A nanobody against a Geodia barretti CARD domain-containing protein

Target sequence: MSVEQRAFRRCHQVFHDGVDPSSLVPVLYSKSLLTPEEREKAIHSTATDRERIQAILTALERRISIEPRPFHVMLAALESEPALNAVGRKIKAIYDEERGMVTTPRQPLPHVQQPCRQRNWCWFL

Starting nanobody binder, numbered sequentially along the chain: QVQLVESGGGLVQVGGSLRLSCVVSGSIFSDGYVGWYRQAPGKRREMVADINIVGTPSYAGSVKGRFTISRDNAKKTSYLQMNNVKPEDTGVYYCRLDYDDGYWGQGTQVTVSS

Computed backbone of the complex, before any changes:
Amino acid sequence: MSVEQRAFRRCHQVFHDGVDPSSLVPVLYSKSLLTPEEREKAIHSTATDRERIQAILTALERRISIEPRPFHVMLAALESEPALNAVGRKIKAIYDEERGMVTTPRQPLPHVQQPCRQRNWCWFL
Amino acid sequence: QVQLVESGGGLVQVGGSLRLSCVVSGSIFSDGYVGWYRQAPGKRREMVADINIVGTPSYAGSVKGRFTISRDNAKKTSYLQMNNVKPEDTGVYYCRLDYDDGYWGQGTQVTVSS
């Protein structure tokens, strides 16, 4: 399971708490994140807002489970829309937590190189 | 294979300007955020700025109004323009591509002198 998919699964309540489906659907459809059938289900006249949001989350989960890119397309779209930007920022924060980004960089080397005077001290990290 | 290489670091006087570059090898450059981070000696690495796949930036409060992040998808390059630098901006600056597990560059040193 990708980092993006793990992050997305944590975001369900963020969508339910923070999003009007009538604002969300046109944005996602314009980015090809919903099929015409999925769009129709998400705007069905008798569905509650909770049911509409759940239909959207199901559609997005299908795409994100295949590859990471749909998550990034979704997130960029949310951040670009004034009505959705706050939700986008919350999702980005969850994504950053899943990445564990602040504690273990893959491979930084010091820019200021000093001759190592003691072999054991060069490896103390 | 994805590699990120930062350049443009060096010595800069307080109030001066410096531009950092991050060149990314790999087609996935266009598919995720690019972020710039910094780490001063003895401190945690902190986010400075990032920019999403369509060019929308965000900034840490400490650099907002002074730094500008950009990206050029055709050149697979991100830039961090640092203006009106302060002693607090001293550190190693890293770029990161946010896609799946993420990819880091090696870092470039920026030293702000009075």
């Amino acid at each position: 399971m990708s980092v993006e998919q793990r992050a997305f699964r944590r975001c369900h309540q963020v969508f339910h708490d923070g999003v009007d489906p009538s604002s969300l659907v046109p944005v996602l459809y314009s980015k090809s994140l919903l099929t015409p059938e999925e769009r129709e289900k998400a705007i069905h006249s008798t569905a509650t807002d909770r049911e509409r949001i759940q239909a959207i989350l199901t559609a997005l989960e299908r795409r994100i489970s295949i590859e990471p890119r749909p998550f990034h397309v979704m997130l960029a779209a949310l951040e670009s829309e004034p009505a959705l930007n706050a939700v986008g920022r919350k999702i980005k924060a969850i994504y950053d937590e899943e990445r564990g980004m602040v504690t273990t960089p893959r491979q930084p080397l010091p820019h200021v190189q000093q001759p190592c005077r003691q072999r054991n001290w060069c490896w103390f990290l | 294979q994805v590699q990120l290489v930062e350049s443009g670091g060096g010595l800069v006087q307080v109030g001066g300007s410096l531009r950092l570059s991050c060149v990314v090898s790999g087609s996935i450059f266009s598919d995720g955020y690019v972020g710039w981070y910094r780490q001063a000696p003895g401190k945690r690495r902190e986010m400075v700025a990032d920019i999403n796949i369509v060019g929308t930036p965000s900034y840490a409060g400490s650099v907002k109004g002074r730094f500008t992040i950009s990206r050029d998808n055709a050149k697979k390059t991100s830039y961090l323009q640092m203006n009106n630098v302060k002693p607090e901006d001293t550190g190693v600056y890293y770029c990161r591509l946010d896609y799946d597990d993420g990819y880091w560059g090696q870092g470039t040193q920026v030293t702000v002198s009075s």

Nothing here is measured: the structures and outcomes are all computed predictions.

1. Binder serine 30 to glutamine accompanies aspartate 100 to histidine. Ser30 grazes target Arg69, while Asp100 rests against target Ser2 and makes a backbone hydrogen bond to the like-charged Glu4. It would seem that the pair leaves predicted affinity far lower. No reliable pose emerges, so the starting design remains the running best.

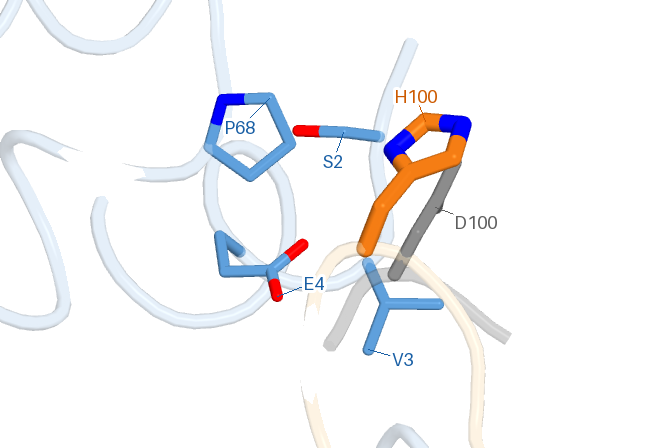
Aspartate 100 to histidine is overlaid on the earlier pose near target Ser2, Val3, Glu4 and Pro68, with the old side chain gray, the new orange and target residues blue. Throughout, dashed lines are the polar contacts of just the one model drawn; only those that persist from model to model count as bonds in the text.

2. This variant changes aspartate 31 to serine and asparagine 52 to threonine. Asp31 forms a salt bridge with target Arg69, and Asn52 hydrogen-bonds to target Glu79. Here the substitutions sharply lower predicted binding. The pose is uncertain, but serine cannot form a salt bridge, which may contribute.

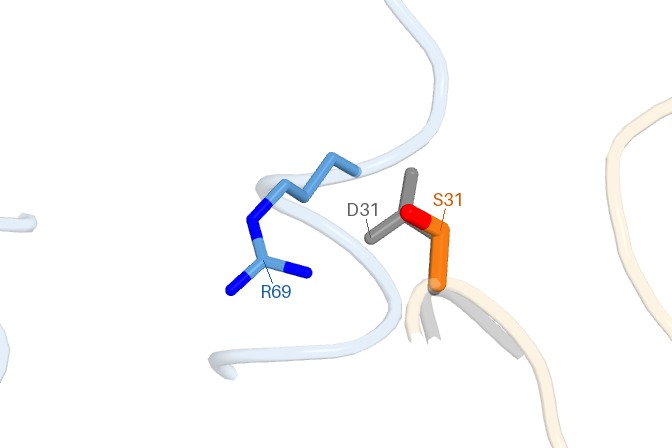
Aspartate 31 to serine is overlaid on the earlier pose beside target Arg69.

3. Aspartate 98 to glutamate joins aspartate 100 to glutamate in CDR3, the binder's third recognition loop. Asp98 pairs with target Arg99, makes a backbone hydrogen bond to His72 and lies near Asp96; Asp100 adjoins target Glu4. With both in place, modelled binding is weaker than for the running best. The placement is unreliable. Charge is unchanged, so the extra length may matter.

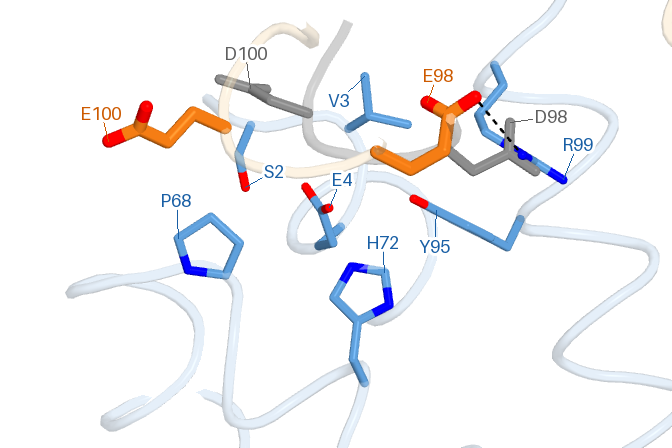
Aspartate 98 to glutamate and aspartate 100 to glutamate appear with target Glu4, His72 and Arg99.

4. Tyrosine 99 to lysine comes with aspartate 100 to tyrosine. Tyr99 lies against target Pro68, and Asp100 beside target Ser2 and Glu4. It would seem that these substitutions leave computed affinity much lower. No dependable pose results, though giving up a ring that can cover proline could be costly.

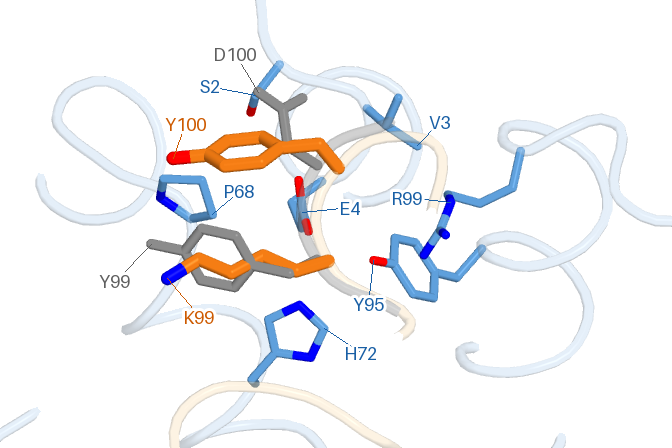
Tyrosine 99 to lysine and aspartate 100 to tyrosine are overlaid on the earlier pose near target Glu4 and Pro68.

5. Serine 30 to methionine is paired with asparagine 52 to leucine. Ser30 skims target Arg69, and Asn52 hydrogen-bonds to target Glu79. Here the pair greatly lowers predicted binding. The pose is unresolved, but leucine's side chain cannot hydrogen-bond, so it may be a poor neighbor for glutamate.

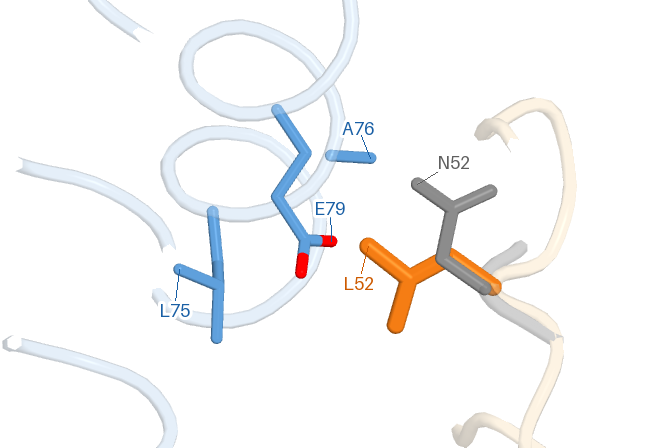
Asparagine 52 to leucine is overlaid on the earlier pose near target Leu75, Ala76 and Glu79.

6. Next come glycine 32 to alanine and threonine 56 to arginine. Gly32 brushes target His72, while Thr56 has no lasting contact. With these in place, expected binding is far weaker than for the running best. The binder cannot be placed reliably, and such sparse original contacts do not explain the loss.

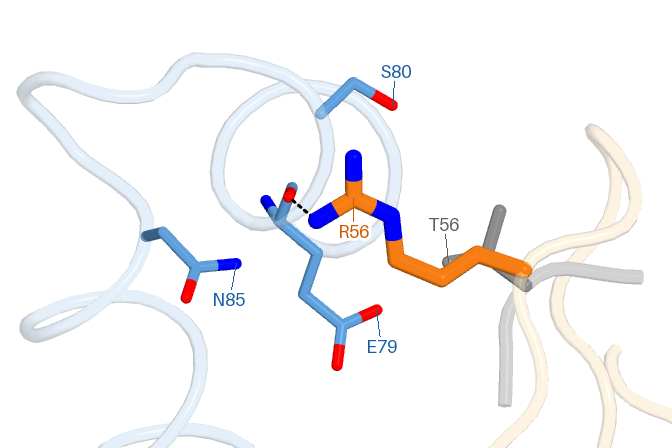
Threonine 56 to arginine appears with target Glu79, Ser80 and Asn85.

7. Serine 30 to asparagine accompanies aspartate 100 to glycine. Ser30 grazes target Arg69, and Asp100 sits by target Ser2 and the negative Glu4. It would seem that the pair leaves predicted affinity far higher, and both carry forward in the new running best. Asn30 makes no steady contact, while Gly100 keeps the backbone bond to Glu4. The pose shifts: binder Tyr37 and Arg96 reach target Thr103, and binder Tyr99 hydrogen-bonds to the backbone of target Arg69. Glycine plausibly relieves repulsion without the bulk of histidine or tyrosine, although Asn30 may also contribute.

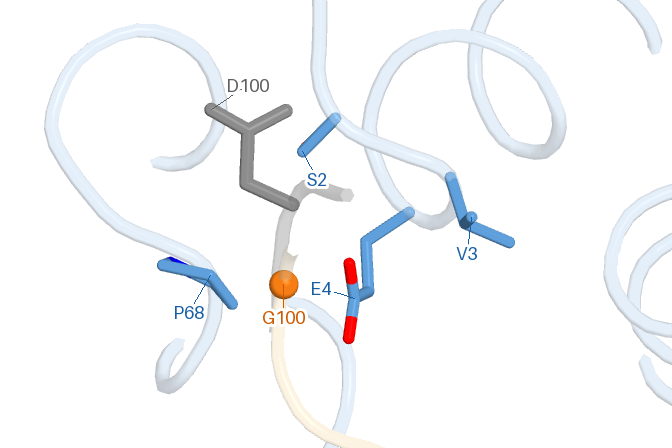
Aspartate 100 to glycine appears with target Ser2, Val3, Glu4 and Pro68.

8. This variant changes isoleucine 53 to phenylalanine and tyrosine 99 to aspartate. Ile53 nestles against target His72, Val73 and Ala76; Tyr99 covers target Pro68, Arg69 and His72. Here the substitutions sharply lower modelled binding. No trustworthy pose emerges. Phenylalanine may crowd the target's helix, and aspartate offers little nonpolar surface.

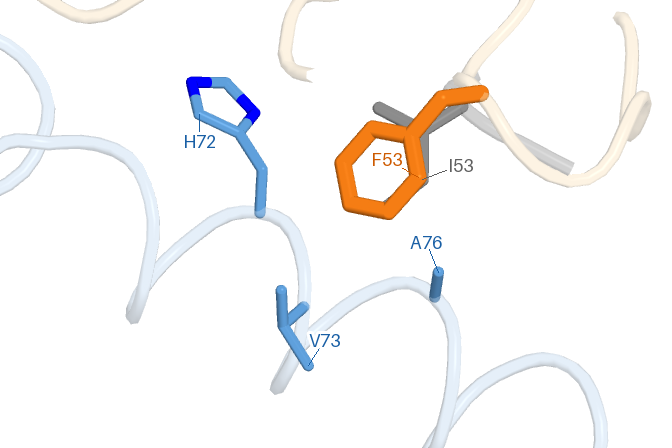
Isoleucine 53 to phenylalanine is overlaid on the earlier pose near target His72, Val73 and Ala76.

9. Tyrosine 33 to phenylalanine joins aspartate 50 to arginine. Tyr33 contacts target His72, Leu75, Lys92 and Tyr95 and hydrogen-bonds to Glu79. Asp50 forms salt bridges with target Lys92 and Arg99, near Asp96. With both in place, predicted binding is weaker than for the running best. Phe33 keeps the packing but loses the hydrogen bond. Arg50 pairs with target Asp96 yet faces positive Lys92 and Arg99, probably a poor exchange. The binder shifts, and its Tyr99 loses its bond to target Arg69.

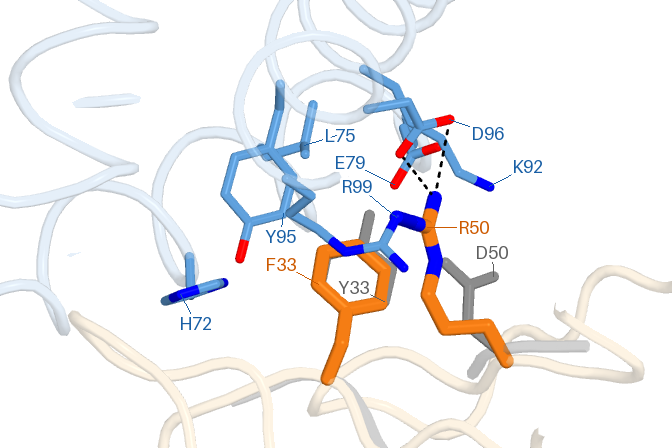
Tyrosine 33 to phenylalanine and aspartate 50 to arginine appear with target Glu79, Lys92, Asp96 and Arg99.

10. Aspartate 50 to glutamate comes with tyrosine 99 to methionine. Asp50 bridges target Lys92 and Arg99, while Tyr99 spans target Pro68, Arg69 and His72. It would seem that the pair leaves computed affinity much lower. The pose is uncertain. Glutamate preserves the charge, so the missing ring is the likelier cause.

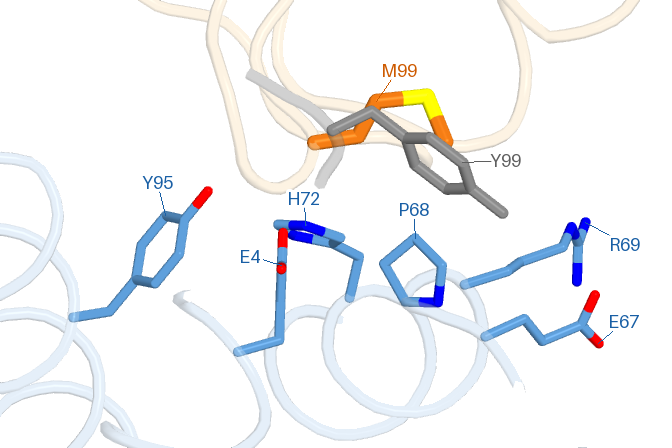
Tyrosine 99 to methionine appears with target Pro68, Arg69 and His72.

11. Aspartate 50 to glutamate is now paired with aspartate 98 to serine. Both aspartates form salt bridges with target Arg99; Asp50 also reaches target Lys92, and Asp98 has a backbone bond to target His72. Here the pair raises predicted binding, and both substitutions enter the running best. Glu50 keeps the salt bridges, and Ser98 hydrogen-bonds to target Arg99. As the pose shifts, binder Arg96 bonds to that arginine's backbone, while binder Tyr37 and Tyr99 leave target Thr103 and His72, respectively. Perhaps a single acid suffices here, with target Asp96 so close, but neither substitution is tested alone.

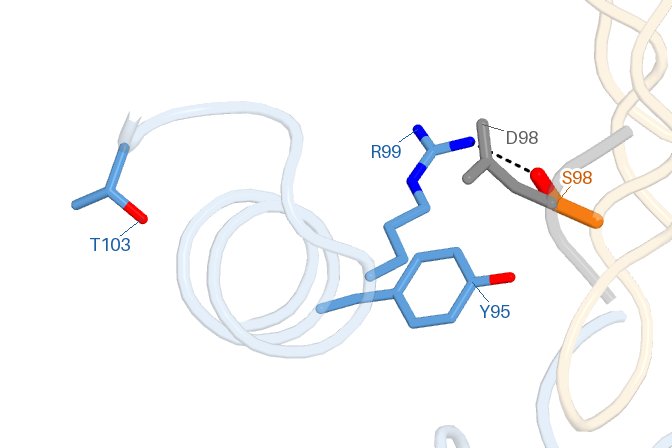
Aspartate 98 to serine appears with target Tyr95, Arg99 and Thr103.

12. Valine 54 to tyrosine accompanies arginine 96 to tyrosine. Val54 touches target Ala76, and Arg96 bonds to the backbone of target Arg99. With these in place, expected binding is weaker than for the running best. Tyr54 additionally reaches target Lys31, but Tyr96 only grazes Arg99. The binder moves, its Tyr33 leaving target Tyr95 and its Ile53 leaving target His72. These losses apparently outweigh new contacts elsewhere.

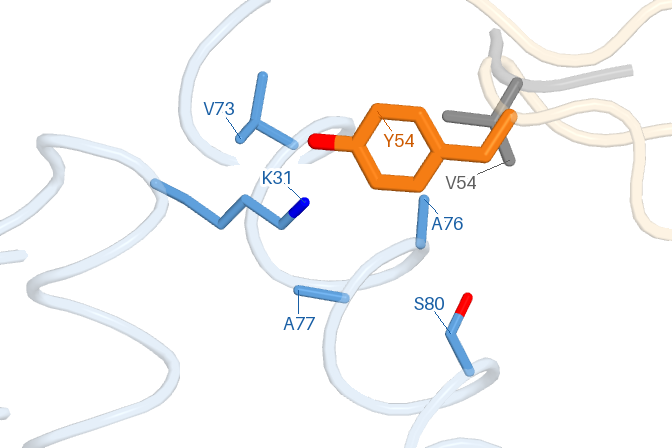
Valine 54 to tyrosine appears with target Lys31, Val73 and Ala76.

13. This variant changes tyrosine 33 to threonine and serine 98 to valine. Tyr33 lies against target His72, Lys92 and Tyr95, while Ser98 hydrogen-bonds to target Arg99. It would seem that the pair leaves modelled affinity far lower. In a shifted pose, Thr33 scarcely reaches His72, and Val98 meets Tyr95 and Arg99 without the hydrogen bond. Threonine is probably too small to replace the ring.

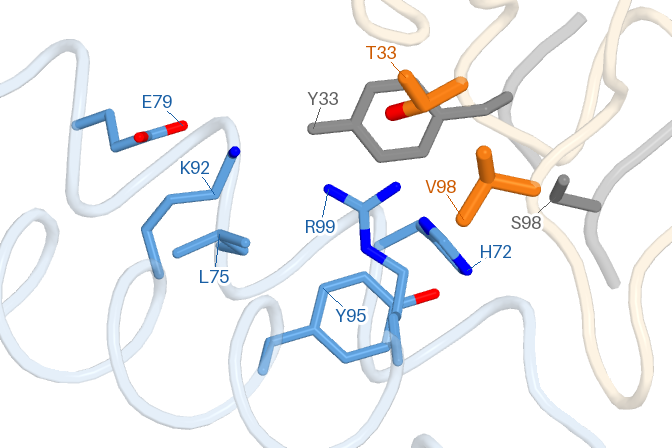
Tyrosine 33 to threonine and serine 98 to valine appear with target His72, Lys92, Tyr95 and Arg99.

14. Valine 54 to leucine joins tyrosine 99 to leucine. Val54 meets target Ala76, and Tyr99 covers target Pro68 and Arg69. Here the substitutions greatly lower predicted binding. Leu54 retains Ala76, but Leu99 keeps only Pro68, and the shifted binder's Arg96 loses its bond to target Arg99. Nonpolar character alone seems insufficient at position 99.

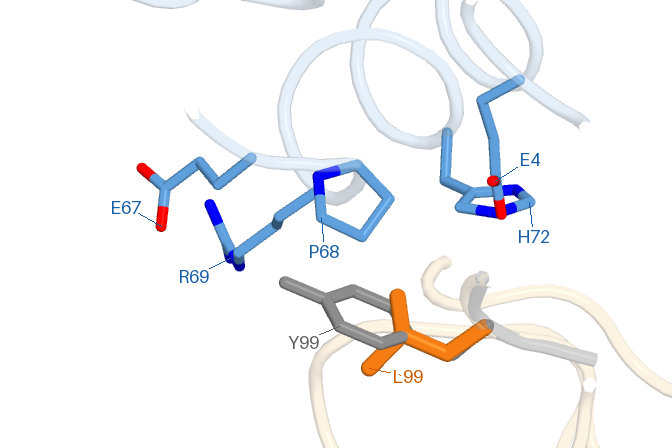
Tyrosine 99 to leucine appears with target Pro68, Arg69 and His72.

15. Glycine 32 to phenylalanine comes with glycine 100 to serine. Gly32 skims target His72, and Gly100 makes the backbone bond to target Glu4. With both in place, computed binding is far weaker than for the running best. The binder adopts a different pose, with Phe32 making no stable contact and Ser100 just brushing target Pro68. Either loop may need glycine's backbone freedom.

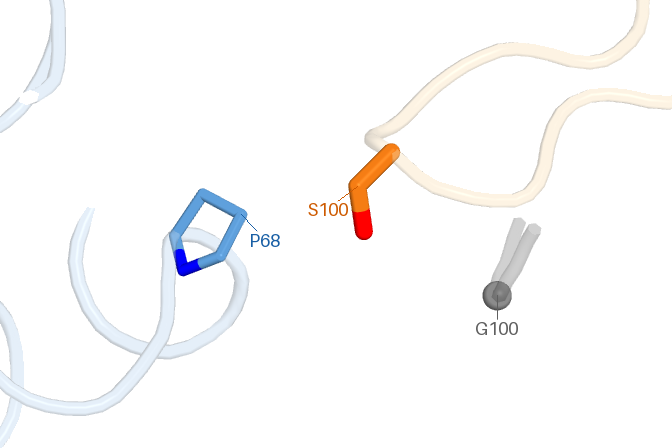
Glycine 100 to serine appears near target Pro68, with the old binder overlaid on the new pose.

16. Aspartate 31 to serine accompanies glycine 32 to leucine. Asp31 pairs with target Arg69, and Gly32 lightly touches target His72. It would seem that the pair leaves predicted affinity much lower. No reliable pose is found; the lost charge, the added bulk or both could be responsible.

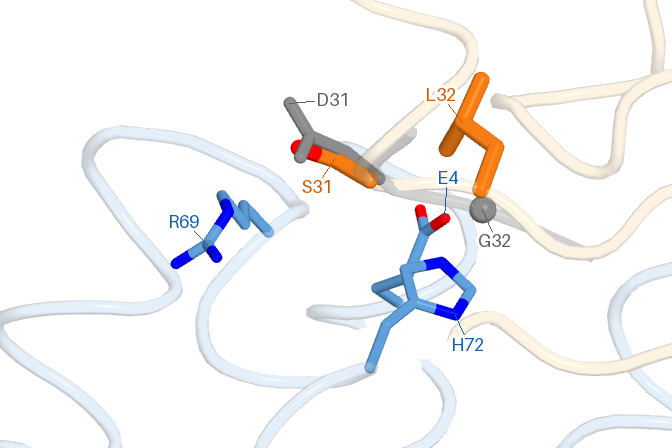
Aspartate 31 to serine and glycine 32 to leucine are overlaid on the earlier pose near target Arg69 and His72.

17. Isoleucine 53 to methionine is paired with aspartate 101 to asparagine. Ile53 contacts target His72, Val73 and Ala76, while Asp101 grazes target Val3. Here the pair lowers modelled binding. The pose shifts, Met53 loses Ala76, and Asn101 brushes target Val102. Branched isoleucine may fit this patch better than flexible methionine.

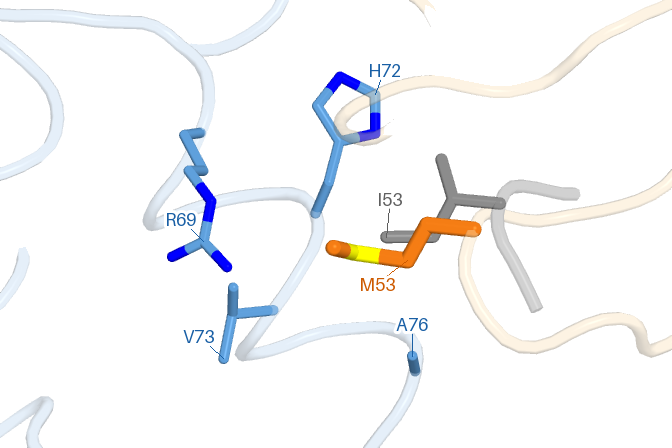
Isoleucine 53 to methionine appears with target Arg69, His72, Val73 and Ala76.

18. Glycine 32 to asparagine joins glutamate 50 to aspartate. Gly32 borders target His72, and Glu50 bridges target Lys92 and Arg99. With these in place, expected binding is far weaker than for the running best. The placement is uncertain. Aspartate made the same bridges earlier, so suspicion falls mainly on losing the glycine.

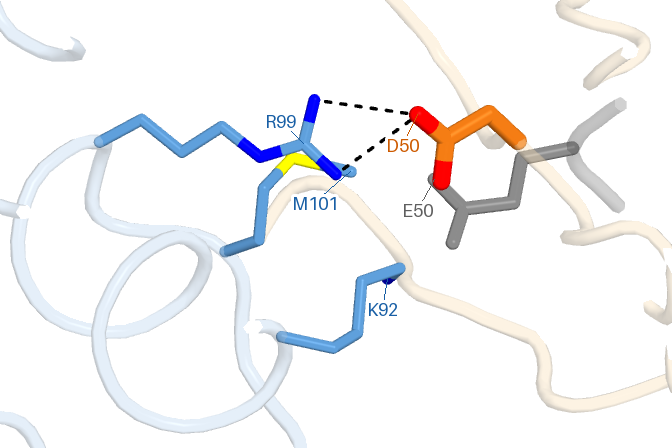
Glutamate 50 to aspartate appears with target Lys92, Arg99 and Met101.

19. Glycine 32 to asparagine comes with tyrosine 99 to asparagine. Gly32 skims target His72, and Tyr99 rests on target Pro68 and Arg69. It would seem that the pair leaves predicted affinity far lower. No dependable pose emerges, and either lost loop flexibility or the missing ring could explain it.

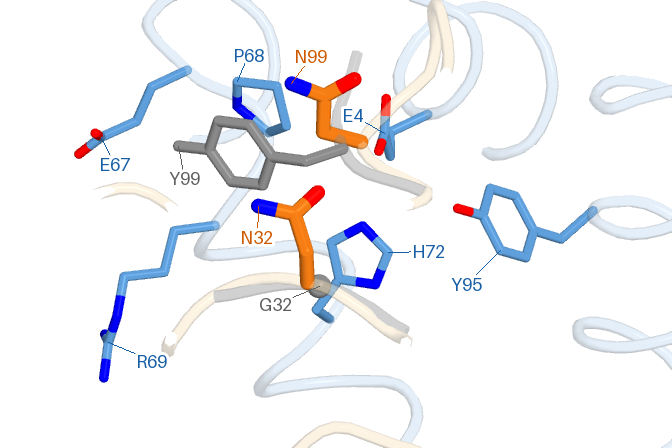
Glycine 32 to asparagine and tyrosine 99 to asparagine are overlaid on the earlier pose near target Pro68, Arg69 and His72.

The overall best is variant 11, carrying Asn30, Glu50, Ser98 and Gly100. Its interface is modelled with confidence, and its predicted binding is far stronger than the starting design's.

Final sequence: QVQLVESGGGLVQVGGSLRLSCVVSGSIFNDGYVGWYRQAPGKRREMVAEINIVGTPSYAGSVKGRFTISRDNAKKTSYLQMNNVKPEDTGVYYCRLSYGDGYWGQGTQVTVSS

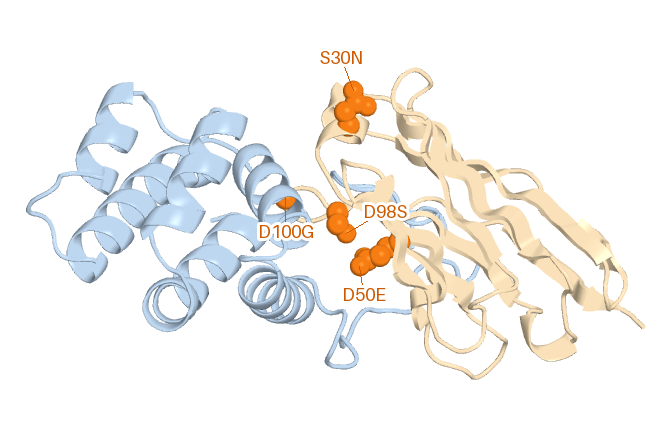
The final complex shows the target pale blue, the binder pale orange and the side chains differing from the start as orange spheres.

Because substitutions come in pairs, individual preferences remain inferences. The predictions favor acids facing the target's positive residues: binder Asp31 at Arg69, and binder Glu50 at Lys92 and Arg99. Target Arg99 also takes hydrogen bonds from binder Ser98 and, through its backbone, binder Arg96.

For packing, they favor binder Tyr33 against target His72, Lys92 and Tyr95, and binder Tyr99 against target Pro68 and Arg69. Compact, branched Ile53 and Val54 in the binder suit the target's patch around Val73 and Ala76. Glycine is favored at binder position 32, and at 100, whose backbone bonds to target Glu4.

The predictions argue against an acid or bulky residue at binder position 100, any side chain at 32, a positive charge at 50, enlarging 53 or 54, and removing the rings at 33 or 99.